# Substitutions in a minibinder against an oxidoreductase dimerisation domain

The surface covered by the binder is built mainly from β-strands, with an exposed strand edge and a neighbouring helix that carries charged side chains. It belongs to a pyridine nucleotide-disulphide oxidoreductase dimerisation domain-containing protein from an unclassified Desulfotomaculum. However plausible, the structures and binding effects described here were computed, not measured.

Target sequence: MFGKTYAAAGMTERKASKEGFEIVTGRASTVDRHPKTLPDAGAIDLKLIFKTSGVLLGVQVTGGDSMGEMINVLGLAIQKGLTANELNTFQVAAHSLITSSPVNYPINAAALDALIK

Starting minibinder, 65 residues: GEWYEASNARILLPNGIFEADEVKFYDDEDNPAYIYVYDKNEGQWYLYDLDDEEFYPVDESEVFP

Backbone model:
Amino acid sequence: MFGKTYAAAGMTERKASKEGFEIVTGRASTVDRHPKTLPDAGAIDLKLIFKTSGVLLGVQVTGGDSMGEMINVLGLAIQKGLTANELNTFQVAAHSLITSSPVNYPINAAALDALIK
Amino acid sequence: GEWYEASNARILLPNGIFEADEVKFYDDEDNPAYIYVYDKNEGQWYLYDLDDEEFYPVDESEVFP
């Protein structure tokens, strides 16, 4: 049976606040595949939690089967201390140019959402 | 906020990966820090606290009021 998947890495907002961080969040919802070429494209709801300095602290995502790849990428981003600016400009498409545009990629979009707040 | 159900969960931890077969959670914009998970082998629901990484047994009536 195929269904929605919940995935998470790093801190929640509650944990980050308890640790004394000032935070900002960014959210994006989109399909997890190119929507016009894949009949089973699932919606993704992605939440990124940043320090106000821009450093990524945590991730929560729901969606279809592709969440494992996204959470692995974002887990590495947390480990390396990437920032919202780096995630907004991160060109995953430079490594996979045939899959999606940067405007529609949920990681870039969620980072941008956090930056404009 | 809204309640969501998912058929599985995957949480990356410093020392491993936590996975669950049935999940229900509340998407509170400020802090979705708790999820309900079902252990099929025990027939038991737990509240899993993402911050503490702890399971607290709960009655099904708490999960589905």

In the starting model, binder residues 7 to 12 paired through their backbone with target Lys4, Tyr6 and Ala8. Binder Phe25 and Ile35 lay against target Tyr6, while binder residues 49 to 51 met target Thr12, Arg14 and Lys15. Each trial was made from the best design so far and compared with it, and only improvements were carried forward.

## 1. S7F

S7F, in the binder's first strand, was disfavored by the calculation. Serine had rested on target Gly3 and hydrogen-bonded to the backbone of target Lys4. The variant could not be placed reliably, and the bulky ring may have hindered the strand pairing.

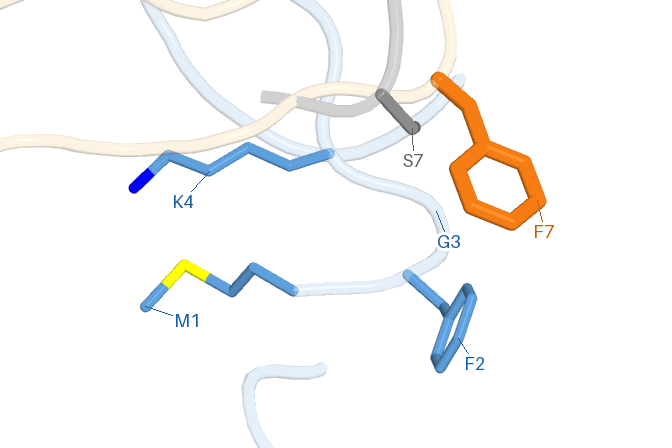
S7F beside target Met1, Phe2, Gly3 and Lys4, with the old side chain gray, the new one orange and target residues blue. Only one of the repeated predictions is pictured each time, with dashes for its possible hydrogen bonds; only those that persist from model to model count as bonds in the text.

## 2. A6Q

A6Q, also in the first strand, was predicted to destabilize the complex. Alanine had fitted against target Lys4 and Thr5, whereas glutamine gave no dependable binding geometry. The space there probably suits a short side chain.

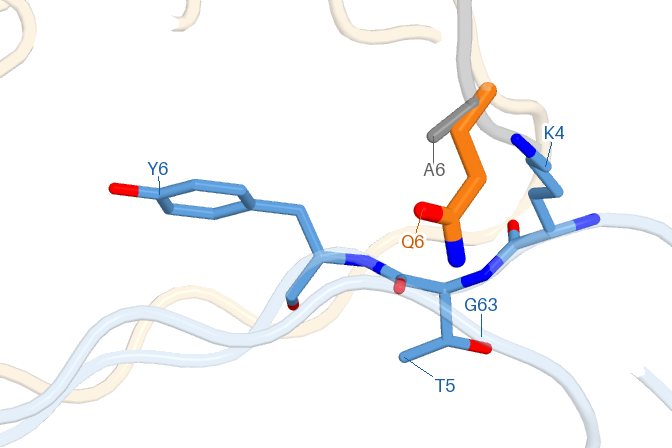
A6Q laid onto the earlier pose, with target Lys4, Thr5, Tyr6 and Gly63.

## 3. F25K

F25K, in the third strand, left predicted binding about the same and was not kept. Phenylalanine had touched target Tyr6 and Thr62, but lysine found no lasting partner. Elsewhere, binder Asn31 and Pro32 gained backbone hydrogen bonds to target Arg14, binder Ala33 lost contact with that arginine, and binder Asp27 no longer lay near the like-charged target Asp45. These gains and losses may have cancelled.

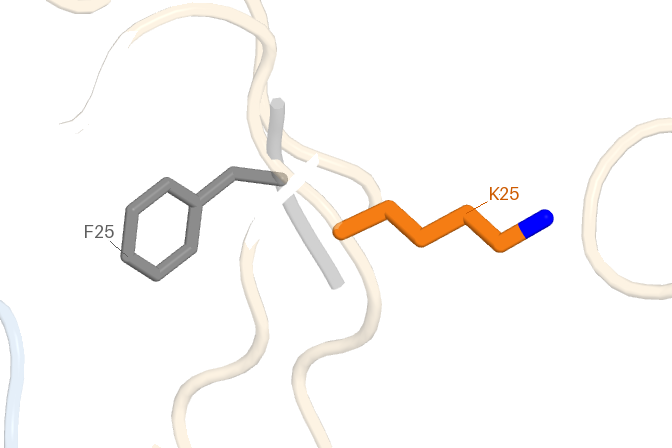
F25K with the old binder laid onto the new pose and no target residue near enough to draw.

## 4. D51Y

The loop substitution D51Y was expected to give a weaker binder. Aspartate had made a hydrogen bond to target Thr12, a salt bridge to Arg14 and a contact with Lys15. Tyrosine removed the charge and added bulk, and with the variant's position uncertain, this trial could not separate the two effects.

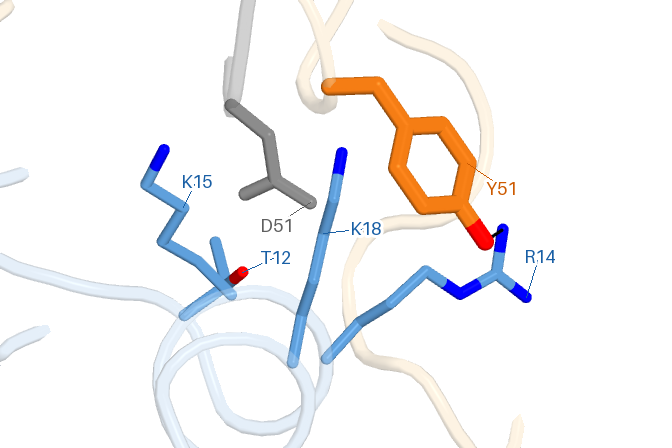
D51Y with target Thr12, Arg14, Lys15 and Lys18.

## 5. L12Y

The calculation disfavored L12Y, in the second strand. Leucine had paired its backbone with target Ala8 and made nonpolar contacts with target Ala9 and Ile71. No trustworthy arrangement emerged for tyrosine, whose rigid ring and polar hydroxyl may suit this aliphatic patch poorly.

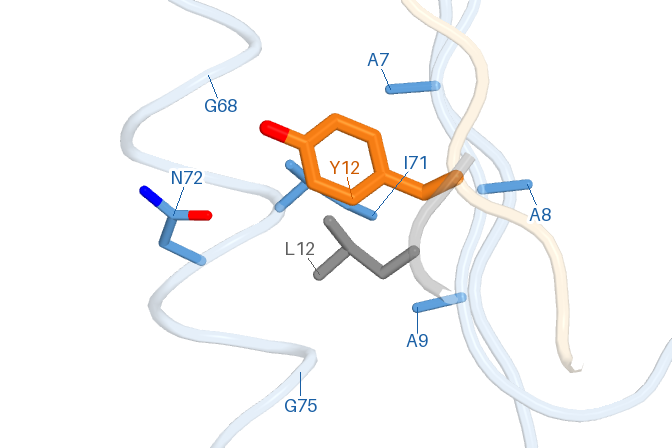
L12Y laid onto the earlier pose, with target residues including Ala7, Ala8, Ala9 and Ile71.

## 6. A9G

A9G, in the same strand, was predicted to destabilize the complex. Alanine had lain against target Tyr6, and the glycine variant had no well-defined placement. Losing the methyl group could both remove packing and loosen the strand.

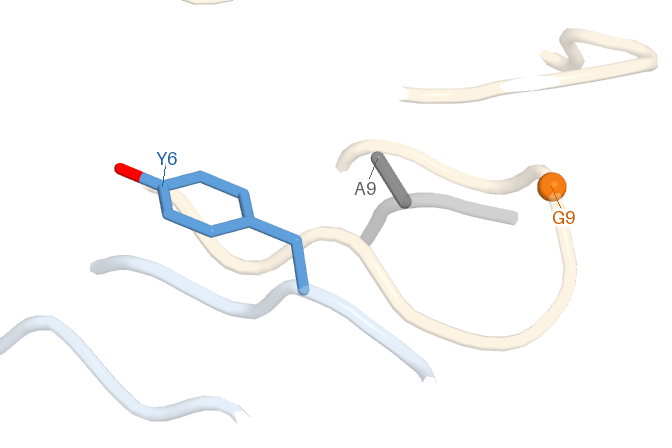
A9G laid onto the earlier pose, next to target Tyr6.

## 7. R10E

With R10E in the second strand, the design was expected to be a weaker binder. Arginine had made backbone hydrogen bonds to target Tyr6 and Ala8, and the variant could not be positioned with confidence. Glutamate offers the same backbone groups, so these contacts do not explain the result.

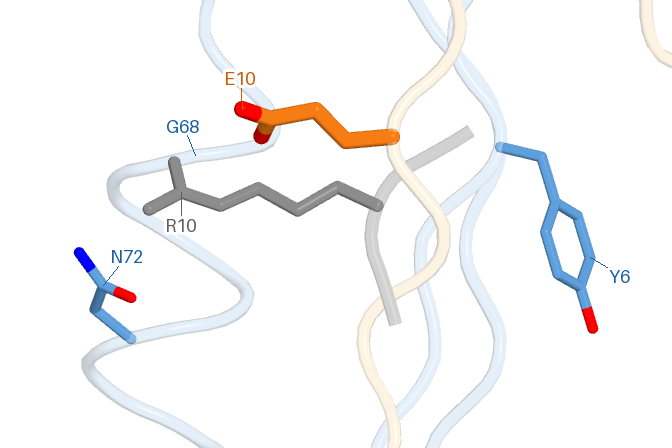
R10E laid onto the earlier pose, with target Tyr6, Gly68 and Asn72.

## 8. D51N

D51N made little difference to predicted stability and was set aside. Asparagine still touched target Arg14 but gave up the salt bridge and the contacts with target Thr12 and Lys15. Binder Ala33 also lost contact with Arg14. The charge therefore seemed dispensable, suggesting that tyrosine's size had been the difficulty in trial 4.

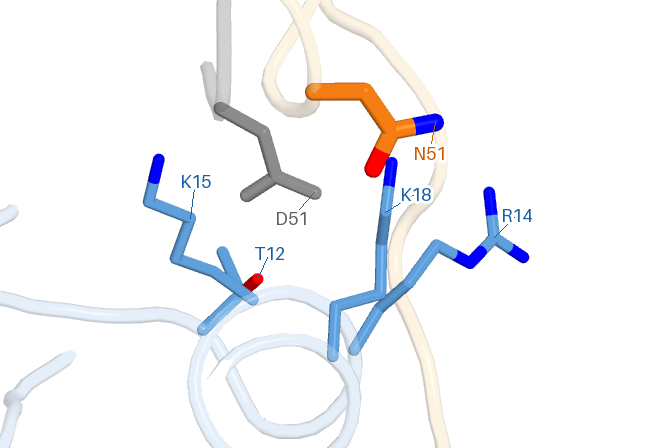
D51N with target Thr12, Arg14, Lys15 and Lys18.

## 9. N8K

N8K, in the loop between the first two strands, was neither favored nor disfavored. Lysine lost asparagine's hydrogen bond to target Thr5 but retained packing there and backbone pairing with Tyr6. It added a backbone bond to target Lys4 and a salt bridge to Asp65. Surface salt bridges compete with water, which may explain why the exchange brought no gain.

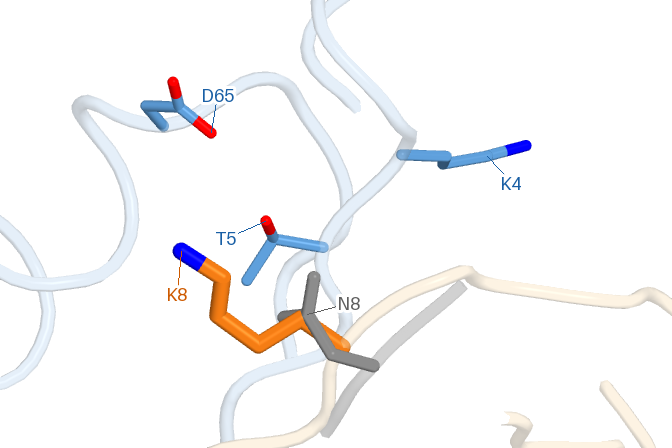
N8K with target Lys4, Thr5 and Asp65.

## 10. S7E

Predicted binding was essentially unchanged by S7E, and the starting design remained the best design so far. Glutamate preserved the contact with target Gly3 and backbone pairing with Lys4, losing only serine's side-chain hydrogen bond. That bond thus appeared unnecessary, and the phenylalanine result more likely reflected the aromatic ring.

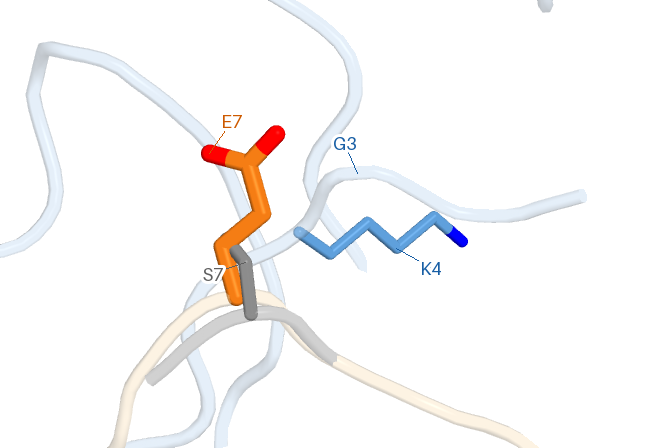
S7E beside target Gly3 and Lys4.

## 11. D27M

D27M, in the loop after the third strand, was predicted to stabilize the complex and was carried forward. Aspartate had sat close to another negative charge, target Asp45. Methionine instead lay across target Asp45, Leu46, Gln60, Val61 and Thr62, with backbone hydrogen bonds to target Arg27 and Lys47. The benefit plausibly came from replacing a repelled charge with a flexible, nonpolar side chain able to settle onto the sheet.

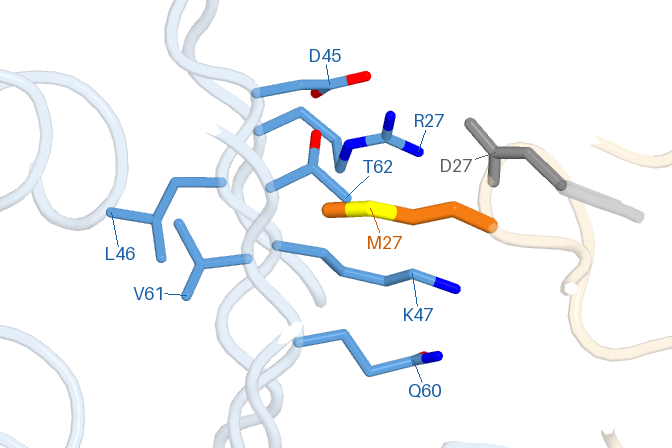
D27M with target Arg27, Asp45, Leu46, Lys47, Gln60, Val61 and Thr62.

## 12. A33V

Added to the Met27 design, the loop substitution A33V was strongly disfavored. Alanine had nestled against target Arg14, while valine left the binding mode unresolved. Because that contact had been lost harmlessly in trials 3 and 8, crowding or loop distortion by the branched side chain seemed the likelier cause.

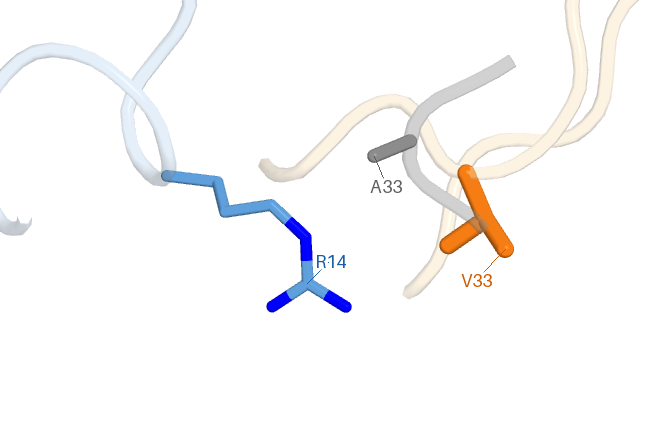
A33V laid onto the earlier pose, beside target Arg14.

## 13. A6Q

A6Q, now in the presence of binder Met27, was expected to give a much weaker binder. Alanine's fit against target Lys4 and Thr5 again gave way to an uncertain placement. The loss in both backgrounds supported the inference that room here is limited.

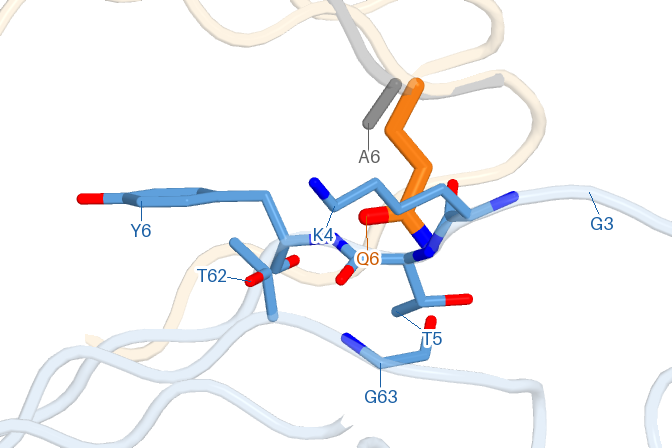
A6Q laid onto the earlier pose, with target residues including Lys4, Thr5, Tyr6 and Thr62.

## 14. L12N

L12N was predicted to destabilize the complex greatly. Leucine had bonded to the backbone of target Ala8 and covered Ala9 and Ile71, but asparagine yielded no reliable complex. Together with L12Y, this suggested that the patch prefers a nonpolar side chain of about leucine's size.

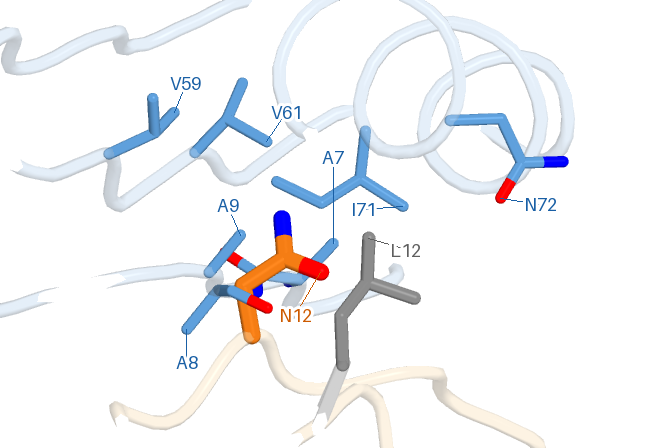
L12N laid onto the earlier pose, with target residues including Ala8, Ala9, Val59, Val61 and Ile71.

## 15. F25Y

F25Y was favored by the calculation and joined D27M in the best design so far. Tyrosine kept the ring contacts with target Tyr6 and Thr62, and added packing and a hydrogen bond with target Lys4. Binder Ala6 lost its contact with target Thr5. Unlike lysine at this position, tyrosine preserved the aromatic packing, and probably helped by extending it with a polar tip.

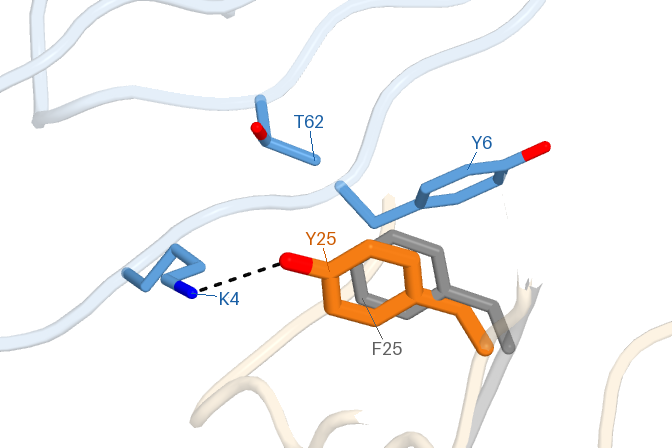
F25Y with target Lys4, Tyr6 and Thr62.

## 16. N31D

N31D, in the same loop as binder Met27, was expected to give a much stronger binder and was retained. Like asparagine, aspartate hydrogen-bonded to target Gln60, but it also formed a salt bridge with target Lys47. It touched target Glu13 as well, despite their like charges.

The strand pairing changed too. Binder Arg10 gained a backbone bond to target Lys4, and binder Leu12 gained one to target Tyr6, along with packing on Thr5. Binder Ser7 lost its backbone pairing with target Lys4, and binder Asn8 left target Thr5. The large gain may reflect the salt bridge, the shifted pairing or both.

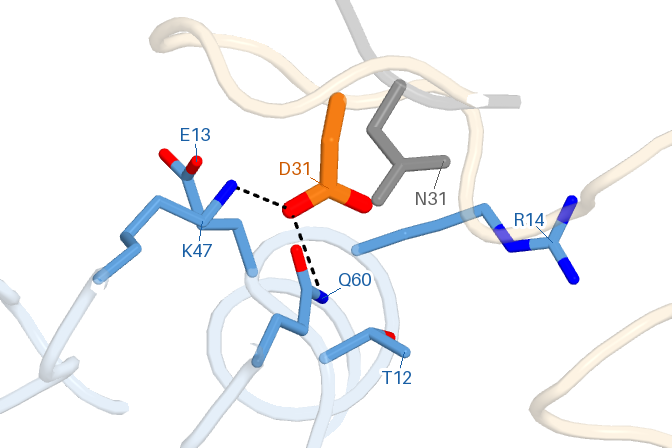
N31D with target Thr12, Glu13, Arg14, Lys47 and Gln60.

## 17. R10S

R10S, made in the design carrying Tyr25, Met27 and Asp31, was about neutral in the calculation and was not kept. Serine reproduced arginine's backbone bonds to target Lys4 and Tyr6. The position seemed to act through its main chain, so the earlier glutamate penalty may have come from adding negative charge, although the background differed.

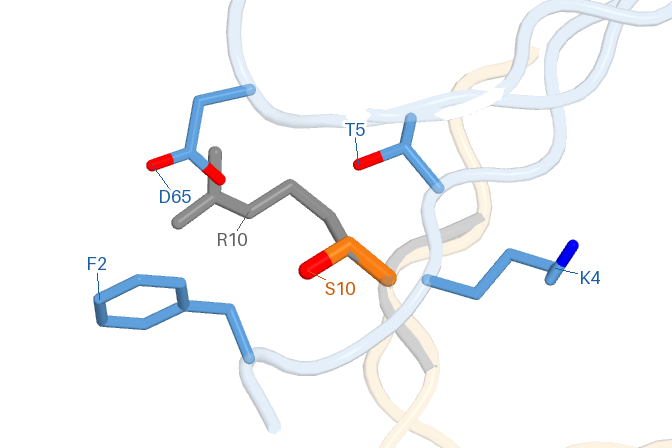
R10S with target Phe2, Lys4, Thr5 and Asp65.

## 18. N8K

In that same background, N8K was predicted to destabilize the complex. Asparagine had paired with the backbone of target Gly3, whereas lysine paired with Lys4 and Tyr6 and touched Thr5. The binder shifted, and its Glu5 and Ser7 gained hydrogen bonds to target Lys4, while its Arg10 and Leu12 lost the contacts acquired in trial 16. A formerly neutral substitution thus appeared to become costly by pulling the strand back toward its earlier pairing.

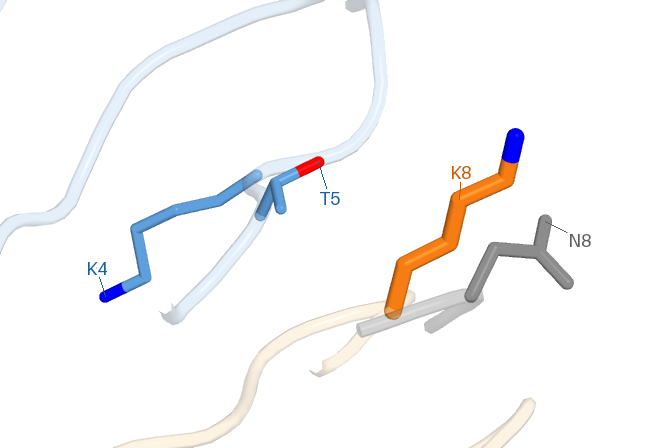
N8K with target Lys4 and Thr5, the old binder laid onto the new pose.

## The resulting design

The overall best design combined F25Y, D27M and N31D. It was expected to be a far stronger binder than the start, and its interface was modelled with confidence.

Final sequence: GEWYEASNARILLPNGIFEADEVKYYMDEDDPAYIYVYDKNEGQWYLYDLDDEEFYPVDESEVFP

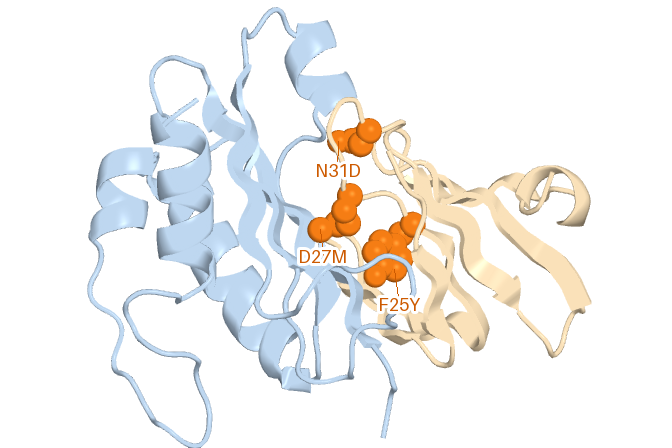
The whole final complex, with the target pale blue, the binder pale orange and side chains that differ from the start as orange spheres.

## What this target wants from a binder

The predictions favor a binder strand paired along the target's exposed edge, with the backbone at binder positions 8, 10 and 12 meeting target Gly3, Lys4, Tyr6 and Ala8. Position 12 appears to need an aliphatic side chain such as leucine, which finally lay on target Thr5 and Ala7. Tyrosine is preferred at binder position 25, against target Lys4, Tyr6 and Thr62, although its hydrogen bond did not persist in the final model.

In the following loop, the calculation favors a nonpolar methionine at position 27, over target Asp45, Leu46, Gln60 and Val61, and an acidic aspartate at position 31, reaching target Lys47 and Gln60. Binder Asp49 and Asp51 complement target Arg14, though a small neutral amide served about as well at 51.

The predictions argue against enlarging binder Ala6 or Ala33, placing glycine at 9, or introducing aromatic rings at 7, 12 or 51. They also disfavor a small polar residue at 12 and an acid at 10 or 27. Once Asp31 is present, they favor keeping asparagine at 8, where lysine disturbed the modelled strand pairing.